# Shaping a minibinder for a Treponema hemerythrin

The target is a hemerythrin family protein from Treponema. Its sequence: MSEIKGFEWEDSLSVGYNTIDLHHKKLLTIMGQFKDLFDLPQEEYKLKIGKILKNLSDYTYYHFEEEEKVMKEYGYPYLKEHAEIHKSFIKKIREAIVPLASGNIETGLQFYDFLGRWLVEHIAGADHDWAEYIHKEHPEAQF

The site is a helical surface that mixes lysines and other charged side chains with tyrosines and small hydrophobic patches. Facing it is a 78-residue minibinder, which starts as: QNNMTREERLEKLKELAEDFLEDDNPYIDEEYYIEHYEELFDWFYIILKMNDLDYEYEDIREVFDKVFEKFLEKKRRQ

Predicted structure:
Amino acid sequence: MSEIKGFEWEDSLSVGYNTIDLHHKKLLTIMGQFKDLFDLPQEEYKLKIGKILKNLSDYTYYHFEEEEKVMKEYGYPYLKEHAEIHKSFIKKIREAIVPLASGNIETGLQFYDFLGRWLVEHIAGADHDWAEYIHKEHPEAQF
Amino acid sequence: QNNMTREERLEKLKELAEDFLEDDNPYIDEEYYIEHYEELFDWFYIILKMNDLDYEYEDIREVFDKVFEKFLEKKRRQ
Repeated sequence: MSEIKGFEWEDSLSVGYNTIDLHHKKLLTIMGQFKDLFDLPQEEYKLKIGKILKNLSDYTYYHFEEEEKVMKEYGYPYLKEHAEIHKSFIKKIREAIVPLASGNIETGLQFYDFLGRWLVEHIAGADHDWAEYIHKEHPEAQF
Repeated sequence: QNNMTREERLEKLKELAEDFLEDDNPYIDEEYYIEHYEELFDWFYIILKMNDLDYEYEDIREVFDKVFEKFLEKKRRQ
């Protein structure tokens, strides 16, 4: 078995809204692509790590914008606090690209583990908070 | 590798820029990429330097700009 932890979709991660669940699945797919880099020779890894982190940053930005739109549309009271968490995470991804491109695979593995744990914990926690609010206050909502 | 002409080196640089900018996110419009152009260029430049790809800054900027323009045209058509 691989010693590198995978971050796979589980039904318990579902927030009950199809569009957002699809975004979360795509983020975990990009994490799988990140994981695959660790099987590569160091030289090839160094050329590819930047693109994976760019793709993660871009898709995370898109996904967070869409999440925040639904929170705003349905009046989630803690949108501002949630958006600050989102902004902080994107900043961490973007700030990591230069150090990781100049580093070794082990440094990349440490950041991969951080990102994967953060994503799963955020989806299971804070994302369920806004989703539970919308389910309760707007039971007819669909997206 | 040691025998590459300037034309061959610039064609490889173009391929690297194309791969870096490959559109995996069709839902993101061109305004996002225009807003982040300088960050994307700095990113690409540093990745090249960290991998010992010895291109002149002016060549990197010129090739990246041409590839970026084509990338934006593709985004507009989505």

The binder's first helix and the loop after it place Asp19 and Glu22 against target Lys51, and Phe20 against target Lys54. The loop continues past target Tyr59 and Tyr62. The second helix then runs from Tyr32, hydrogen-bonded to target Asp58 and Arg94, to Asn51, beside target Lys46 and Leu47.

Each mutant is made from the running best and compared with it. All structures and binding effects here are computed, not measured, and may be mistaken.

## The helices at target Lys46 and Lys54

Tryptophan gives way to methionine at binder position 43, with no predicted change from the running best. Trp43 rests against target Leu53, Lys54 and Ile97. Methionine loses Leu53 but still reaches the others, so a flexible hydrophobic chain seems able to cover much of the ring's job. Trp43 stays.

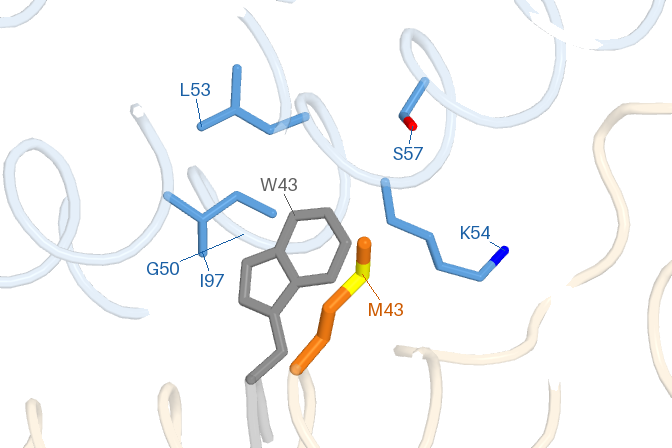
Methionine (new, orange) in place of Trp43 (old, gray), with target residues including Leu53, Lys54 and Ile97 in blue. Each close-up shows one of several predicted models, with close polar atoms joined by dashes; the text follows the consensus of the predictions, so the two can differ.

What aspartate in place of binder Asn51 produces is weaker predicted binding. The asparagine lies against target Lys46 and Leu47, whereas the mutant cannot be placed on the target with confidence. Since the shape hardly changes, the new charge or the loss of the amide's hydrogen-bond donor may be responsible.

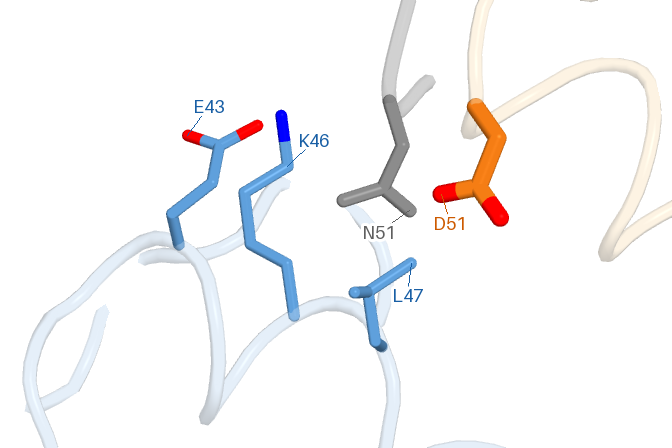
Aspartate in place of Asn51, near target Glu43, Lys46 and Leu47.

With alanine in place of Phe20, the binder is expected to hold the target less tightly. The ring leans on target Lys54, whose long carbon stem offers a nonpolar surface. Alanine is probably too short to do the same, though there is no reliable model of this complex to confirm it.

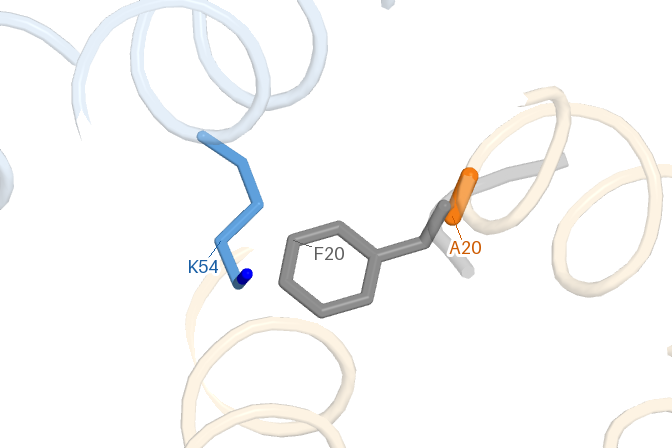
Alanine in place of Phe20, beside target Lys54.

## The loop and the start of the second helix

Aspartate in place of binder Glu22, together with glutamate in place of Tyr27, is a large predicted improvement on the running best. Position 22 trades its salt bridge with target Lys51 for a backbone hydrogen bond, while Glu27 keeps the contact with target Tyr62. Between them, binder Asp23 gains a salt bridge to target Lys54, and Asp24 and Asn25 gain hydrogen bonds to target Lys26.

A more acidic loop appears to settle better among these lysines, but neither edit can be credited alone. Both are carried forward.

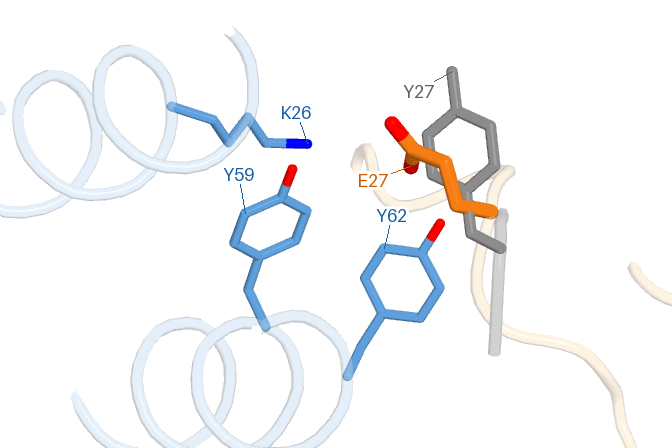
Glutamate in place of Tyr27, with target Lys26, Tyr59 and Tyr62.

Tyrosine in place of binder Ile28 produces much weaker predicted binding. Isoleucine nestles against target Asp58 and Tyr62, and the mutant has no dependable bound arrangement. A long, rigid ring may simply not fit where the compact branched chain does.

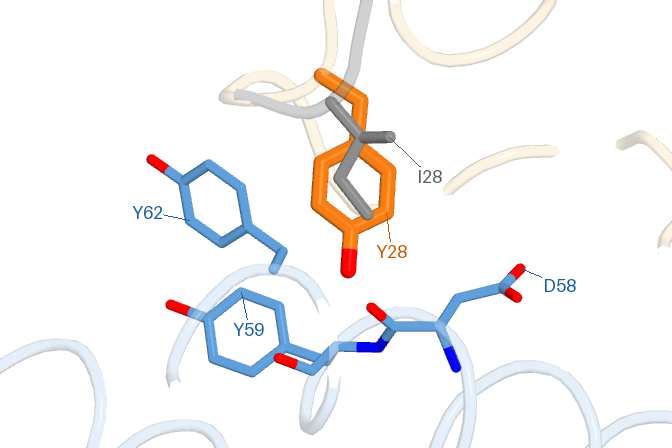
Tyrosine in place of Ile28, by target Asp58, Tyr59 and Tyr62.

Following a pair of edits, glutamate in place of Asn25 and lysine in place of Ile28, the binder is predicted to bind far less tightly. The old residues supply a hydrogen bond to target Lys26 and close contact with target Asp58 and Tyr62. The new charges look complementary on paper, yet no convincing complex emerges, and the blame cannot be divided between them.

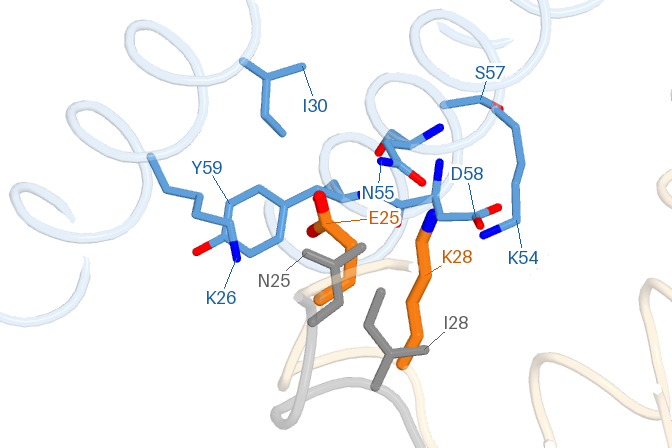
Glutamate in place of Asn25 and lysine in place of Ile28, laid onto the earlier design's pose near target Lys26, Asp58 and Tyr59.

Lysine in place of binder Tyr33, with arginine in place of His36, is a large computed regression. Tyr33 only grazes the target, and His36 touches target Tyr61. Both new residues form salt bridges with target Asp58, but Lys33 also sits near the like charge of target Lys54, and binder Tyr32 loses its hydrogen bonds to target Asp58 and Arg94. Those costs plausibly outweigh the new pairings.

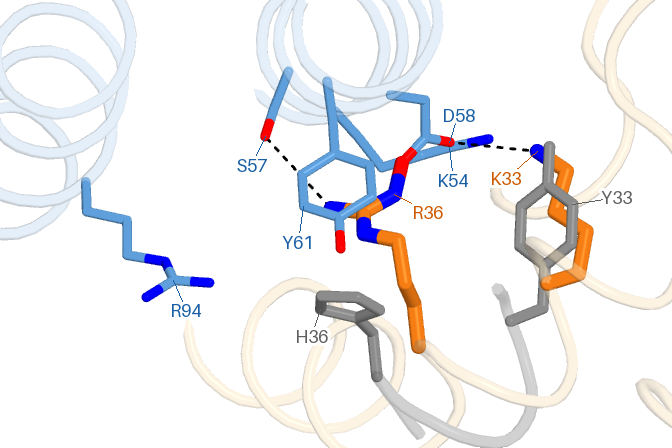
Lysine in place of Tyr33 and arginine in place of His36, facing target Lys54, Asp58, Tyr61 and Arg94.

What proline in place of binder Asn25 yields is much weaker modelled binding. Proline meets target Tyr59 but cannot donate the hydrogen bond that asparagine's amide could, and the link to target Lys26 is gone. Binder Asp23 and Asp24 also lose their links to target Lys54 and Lys26, suggesting that the restrictive ring disturbs the surrounding loop.

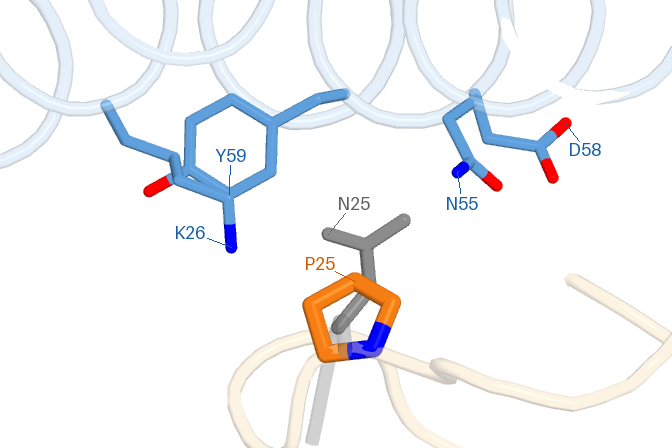
Proline in place of Asn25, with target Lys26, Asn55, Asp58 and Tyr59.

## Polar contacts along the target's lysines

Given histidine in place of Phe20 and serine in place of Asn51, the binder is expected to bind less tightly. Histidine still lies on target Lys54. Serine only brushes target Leu47, whereas Asn51 in the running best hydrogen-bonds to the backbone of target Lys46 and Leu47. That lost reach is the visible difference, though the more polar ring at position 20 may contribute too.

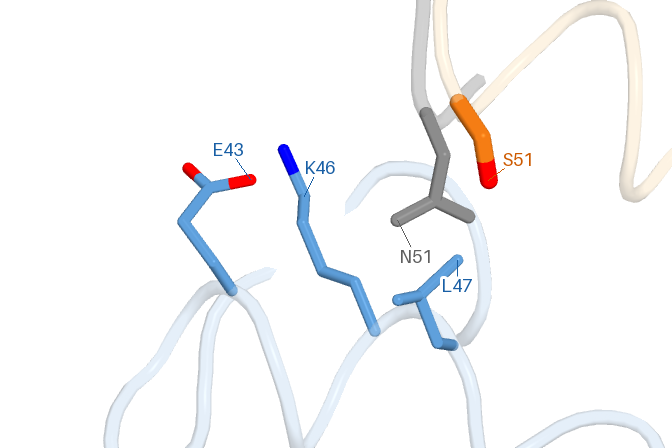
Serine in place of Asn51, near target Glu43, Lys46 and Leu47.

Asparagine in place of binder Asp23 is a predicted step back from the running best. The aspartate pairs with target Lys54 while sitting close to the like charge of target Asp58. The neutral amide gives up both attraction and repulsion, and scarcely meets the target. In this design, the salt bridge seems worth its price.

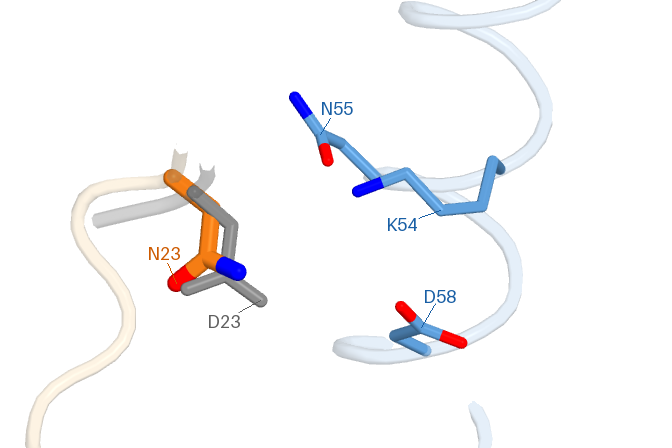
Asparagine in place of Asp23, beside target Lys54, Asn55 and Asp58.

Valine in place of binder Asn25 leads to weaker computed binding. It exchanges the hydrogen bond to target Lys26 for contact with target Asp58 and Tyr59. As with proline, the neighbouring links to target Lys54 and Lys26 disappear, and new hydrogen bonds elsewhere, to target Asn55 and Asp58, do not appear to compensate. Asn25 probably helps position the whole loop.

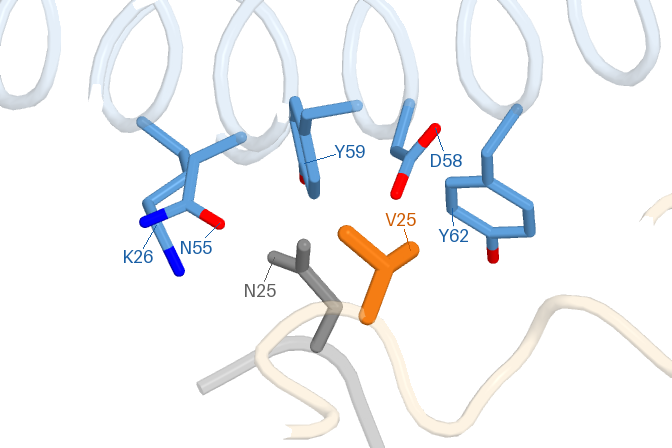
Valine in place of Asn25, among target Lys26, Asn55, Asp58, Tyr59 and Tyr62.

## Along the second helix

With alanine in place of Met50, the binder is predicted to grip the target more tightly. Alanine keeps the backbone hydrogen bond to target Lys46 and the contact with target Ala101, losing only target Ser102. These contacts do not explain the gain. Ala50 joins the running best.

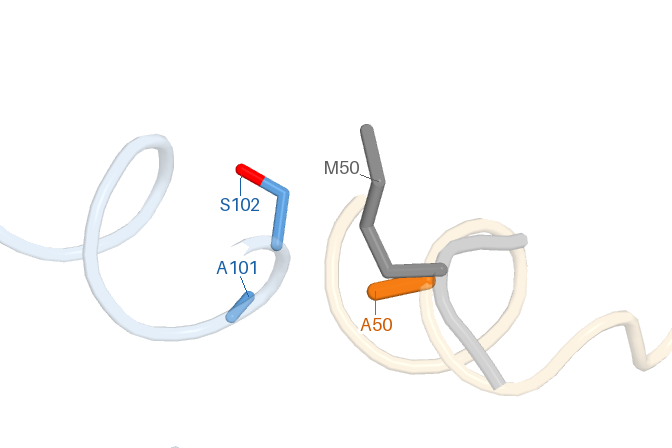
Alanine in place of Met50, opposite target Ala101 and Ser102.

Tyrosine in place of binder Leu40 is a modelled improvement on the running best. Like leucine, it lies along target Lys54, but it also extends to target Asp58 and hydrogen-bonds to it. A ring tipped with a hydroxyl seems well suited to a lysine stem next to a carboxylate.

Other contacts shift as well. Binder Asp19 gains a salt bridge to target Lys48, and Phe20 adds contact with target Lys51 and a backbone hydrogen bond to target Lys54. Among the losses is the salt bridge from binder Asp23, which is evidently dispensable here. Tyr40 is carried forward.

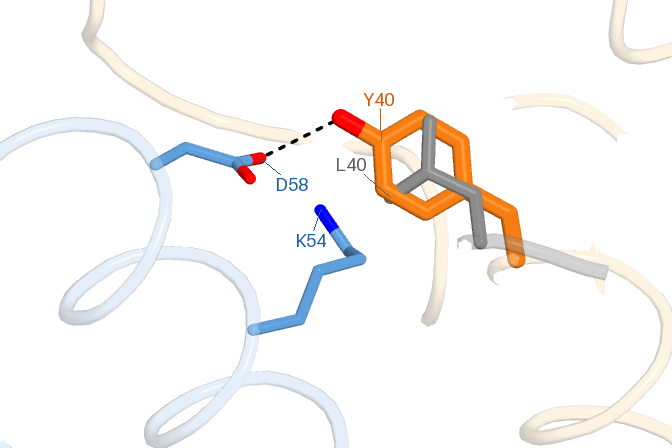
Tyrosine in place of Leu40, with target Lys54 and Asp58.

What methionine in place of binder Ala50 produces is essentially unaltered predicted binding. The restored side chain touches target Val98 and Ser102, while binder positions 50 and 51 lose hydrogen bonds to target Lys46. These changes may cancel, and alanine's earlier advantage seems to depend on its surroundings. Ala50 stays.

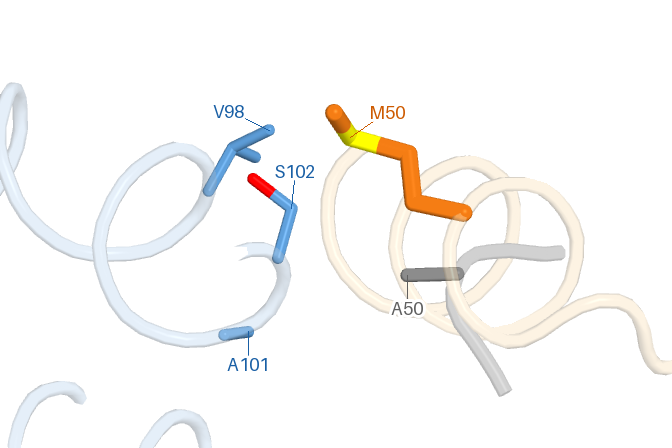
Methionine in place of Ala50, near target Val98, Ala101 and Ser102.

With lysine in place of His36, the binder is expected to bind about as tightly as the running best. The histidine now only skims target Arg94. Lysine brings a like charge near that arginine at no evident cost, perhaps because its flexible tip can move into solvent. The edit is not kept.

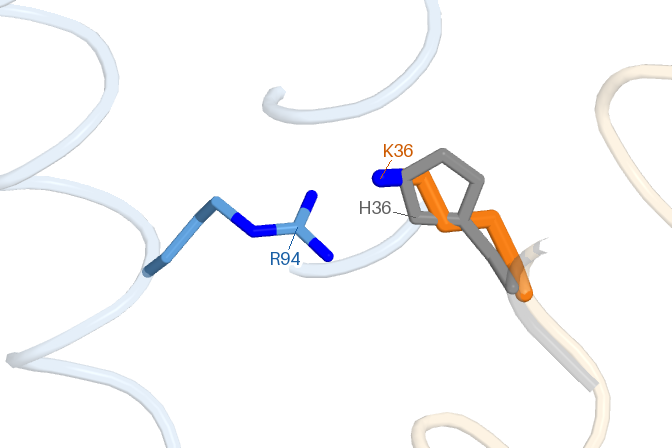
Lysine in place of His36, beside target Arg94.

Glutamate in place of binder Leu21, combined with asparagine in place of Tyr32, is a steep predicted regression. Position 21 hardly reaches target Lys54 with either side chain. Tyr32, however, hydrogen-bonds to target Asp58 and Arg94 and rests on target Tyr61, and asparagine retains only a faint touch of Tyr61. Losing the tyrosine is the likelier cause, but binder Asp19, Phe20 and Asp22 also lose contacts, so Glu21 may share in it.

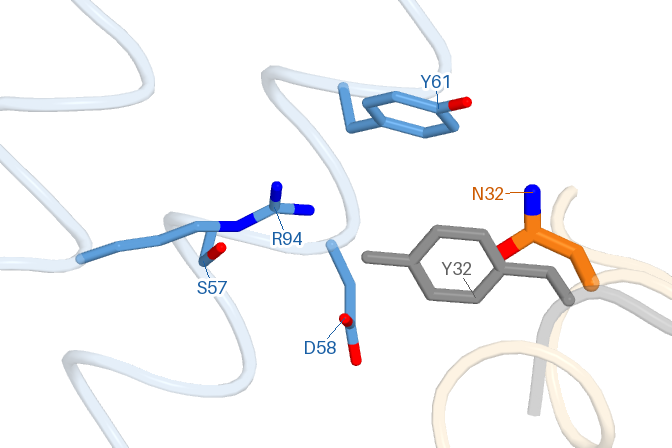
Asparagine in place of Tyr32, facing target Ser57, Asp58, Tyr61 and Arg94.

## Where the first helix meets the loop

Asparagine in place of binder Asp24 leaves computed binding about where it was. Either residue makes a backbone hydrogen bond to target Lys26, which may be why the side chain's charge matters little. Polar contacts elsewhere rearrange without a net effect, and Asp24 stays.

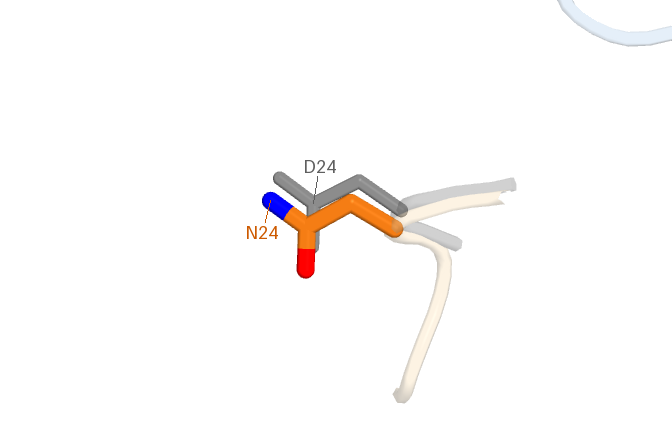
Asparagine in place of Asp24, with no target residue close enough to be drawn.

Following an edit that puts glutamate in place of Phe20, the binder is predicted to bind less tightly. The ring covers target Gly50, Lys51 and Lys54, while glutamate makes only glancing contact with them. Despite the nearby positive charges, this spot seems to reward a broad nonpolar surface, in keeping with the alanine mutant.

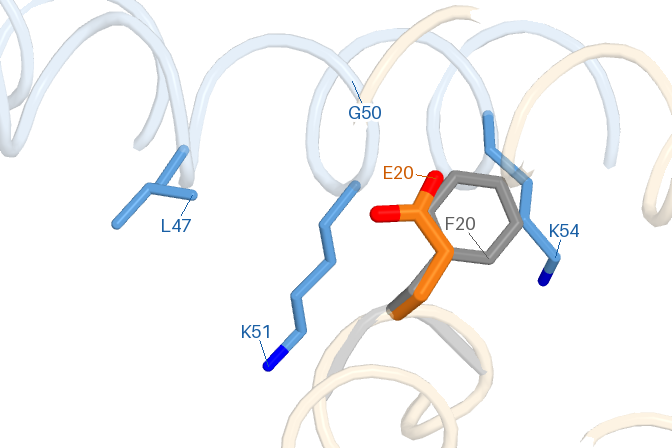
Glutamate in place of Phe20, with target Leu47, Gly50, Lys51 and Lys54.

Serine in place of binder Asp19 amounts to no predicted change from the running best. The salt bridges to target Lys48 and Lys51 vanish, and serine only just reaches Lys51. Such pairs may contribute little when water competes for their charges. Asp19 is retained.

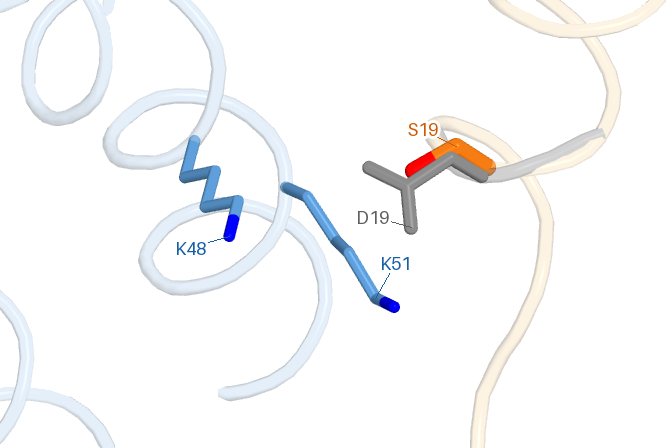
Serine in place of Asp19, near target Lys48 and Lys51.

## The interface as a whole

The best design overall carries Asp22, Glu27, Tyr40 and Ala50. It is predicted to bind far better than the starting design, and its interface is modelled with confidence. Its sequence: QNNMTREERLEKLKELAEDFLDDDNPEIDEEYYIEHYEEYFDWFYIILKANDLDYEYEDIREVFDKVFEKFLEKKRRQ

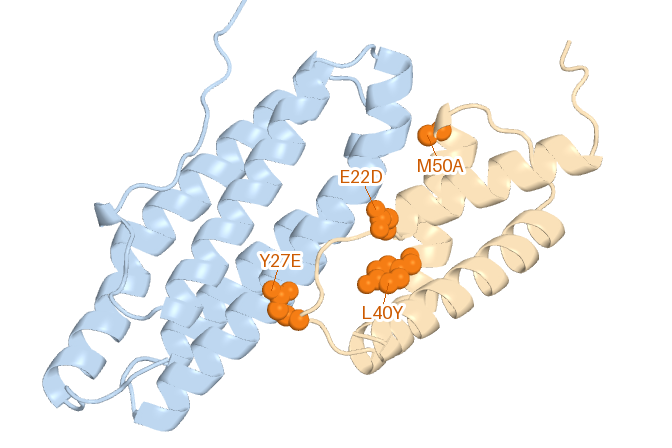
The whole final complex, with the target in pale blue, the binder in pale orange and the side chains that differ from the start as orange spheres.

The predictions favor a binder that brings aromatic side chains to target Lys54 and Asp58. Binder Phe20 covers the lysine, Tyr40 spans both residues, and Tyr32, though never edited alone, appears to anchor the second helix at target Asp58 and Arg94. Hydrophobic support comes from a compact isoleucine at binder position 28 and from either tryptophan or methionine at 43.

They also favor an acidic binder loop, with Asp22 and Glu27 as a pair, and neutral amides where precise hydrogen bonds form: Asn25 toward target Lys26, and Asn51 toward the backbone of target Lys46. Alanine is enough at binder position 50, and positions 19, 24 and 36 each tolerate the single edit tried.

The edits to avoid, by these predictions, are shrinking or charging Phe20, putting a bulky ring at 28, replacing Asn25 or Asn51, and adding positive charges at 33 and 36 together. Charged as this target is, an opposite charge is no dependable substitute for a side chain that already fits its surface.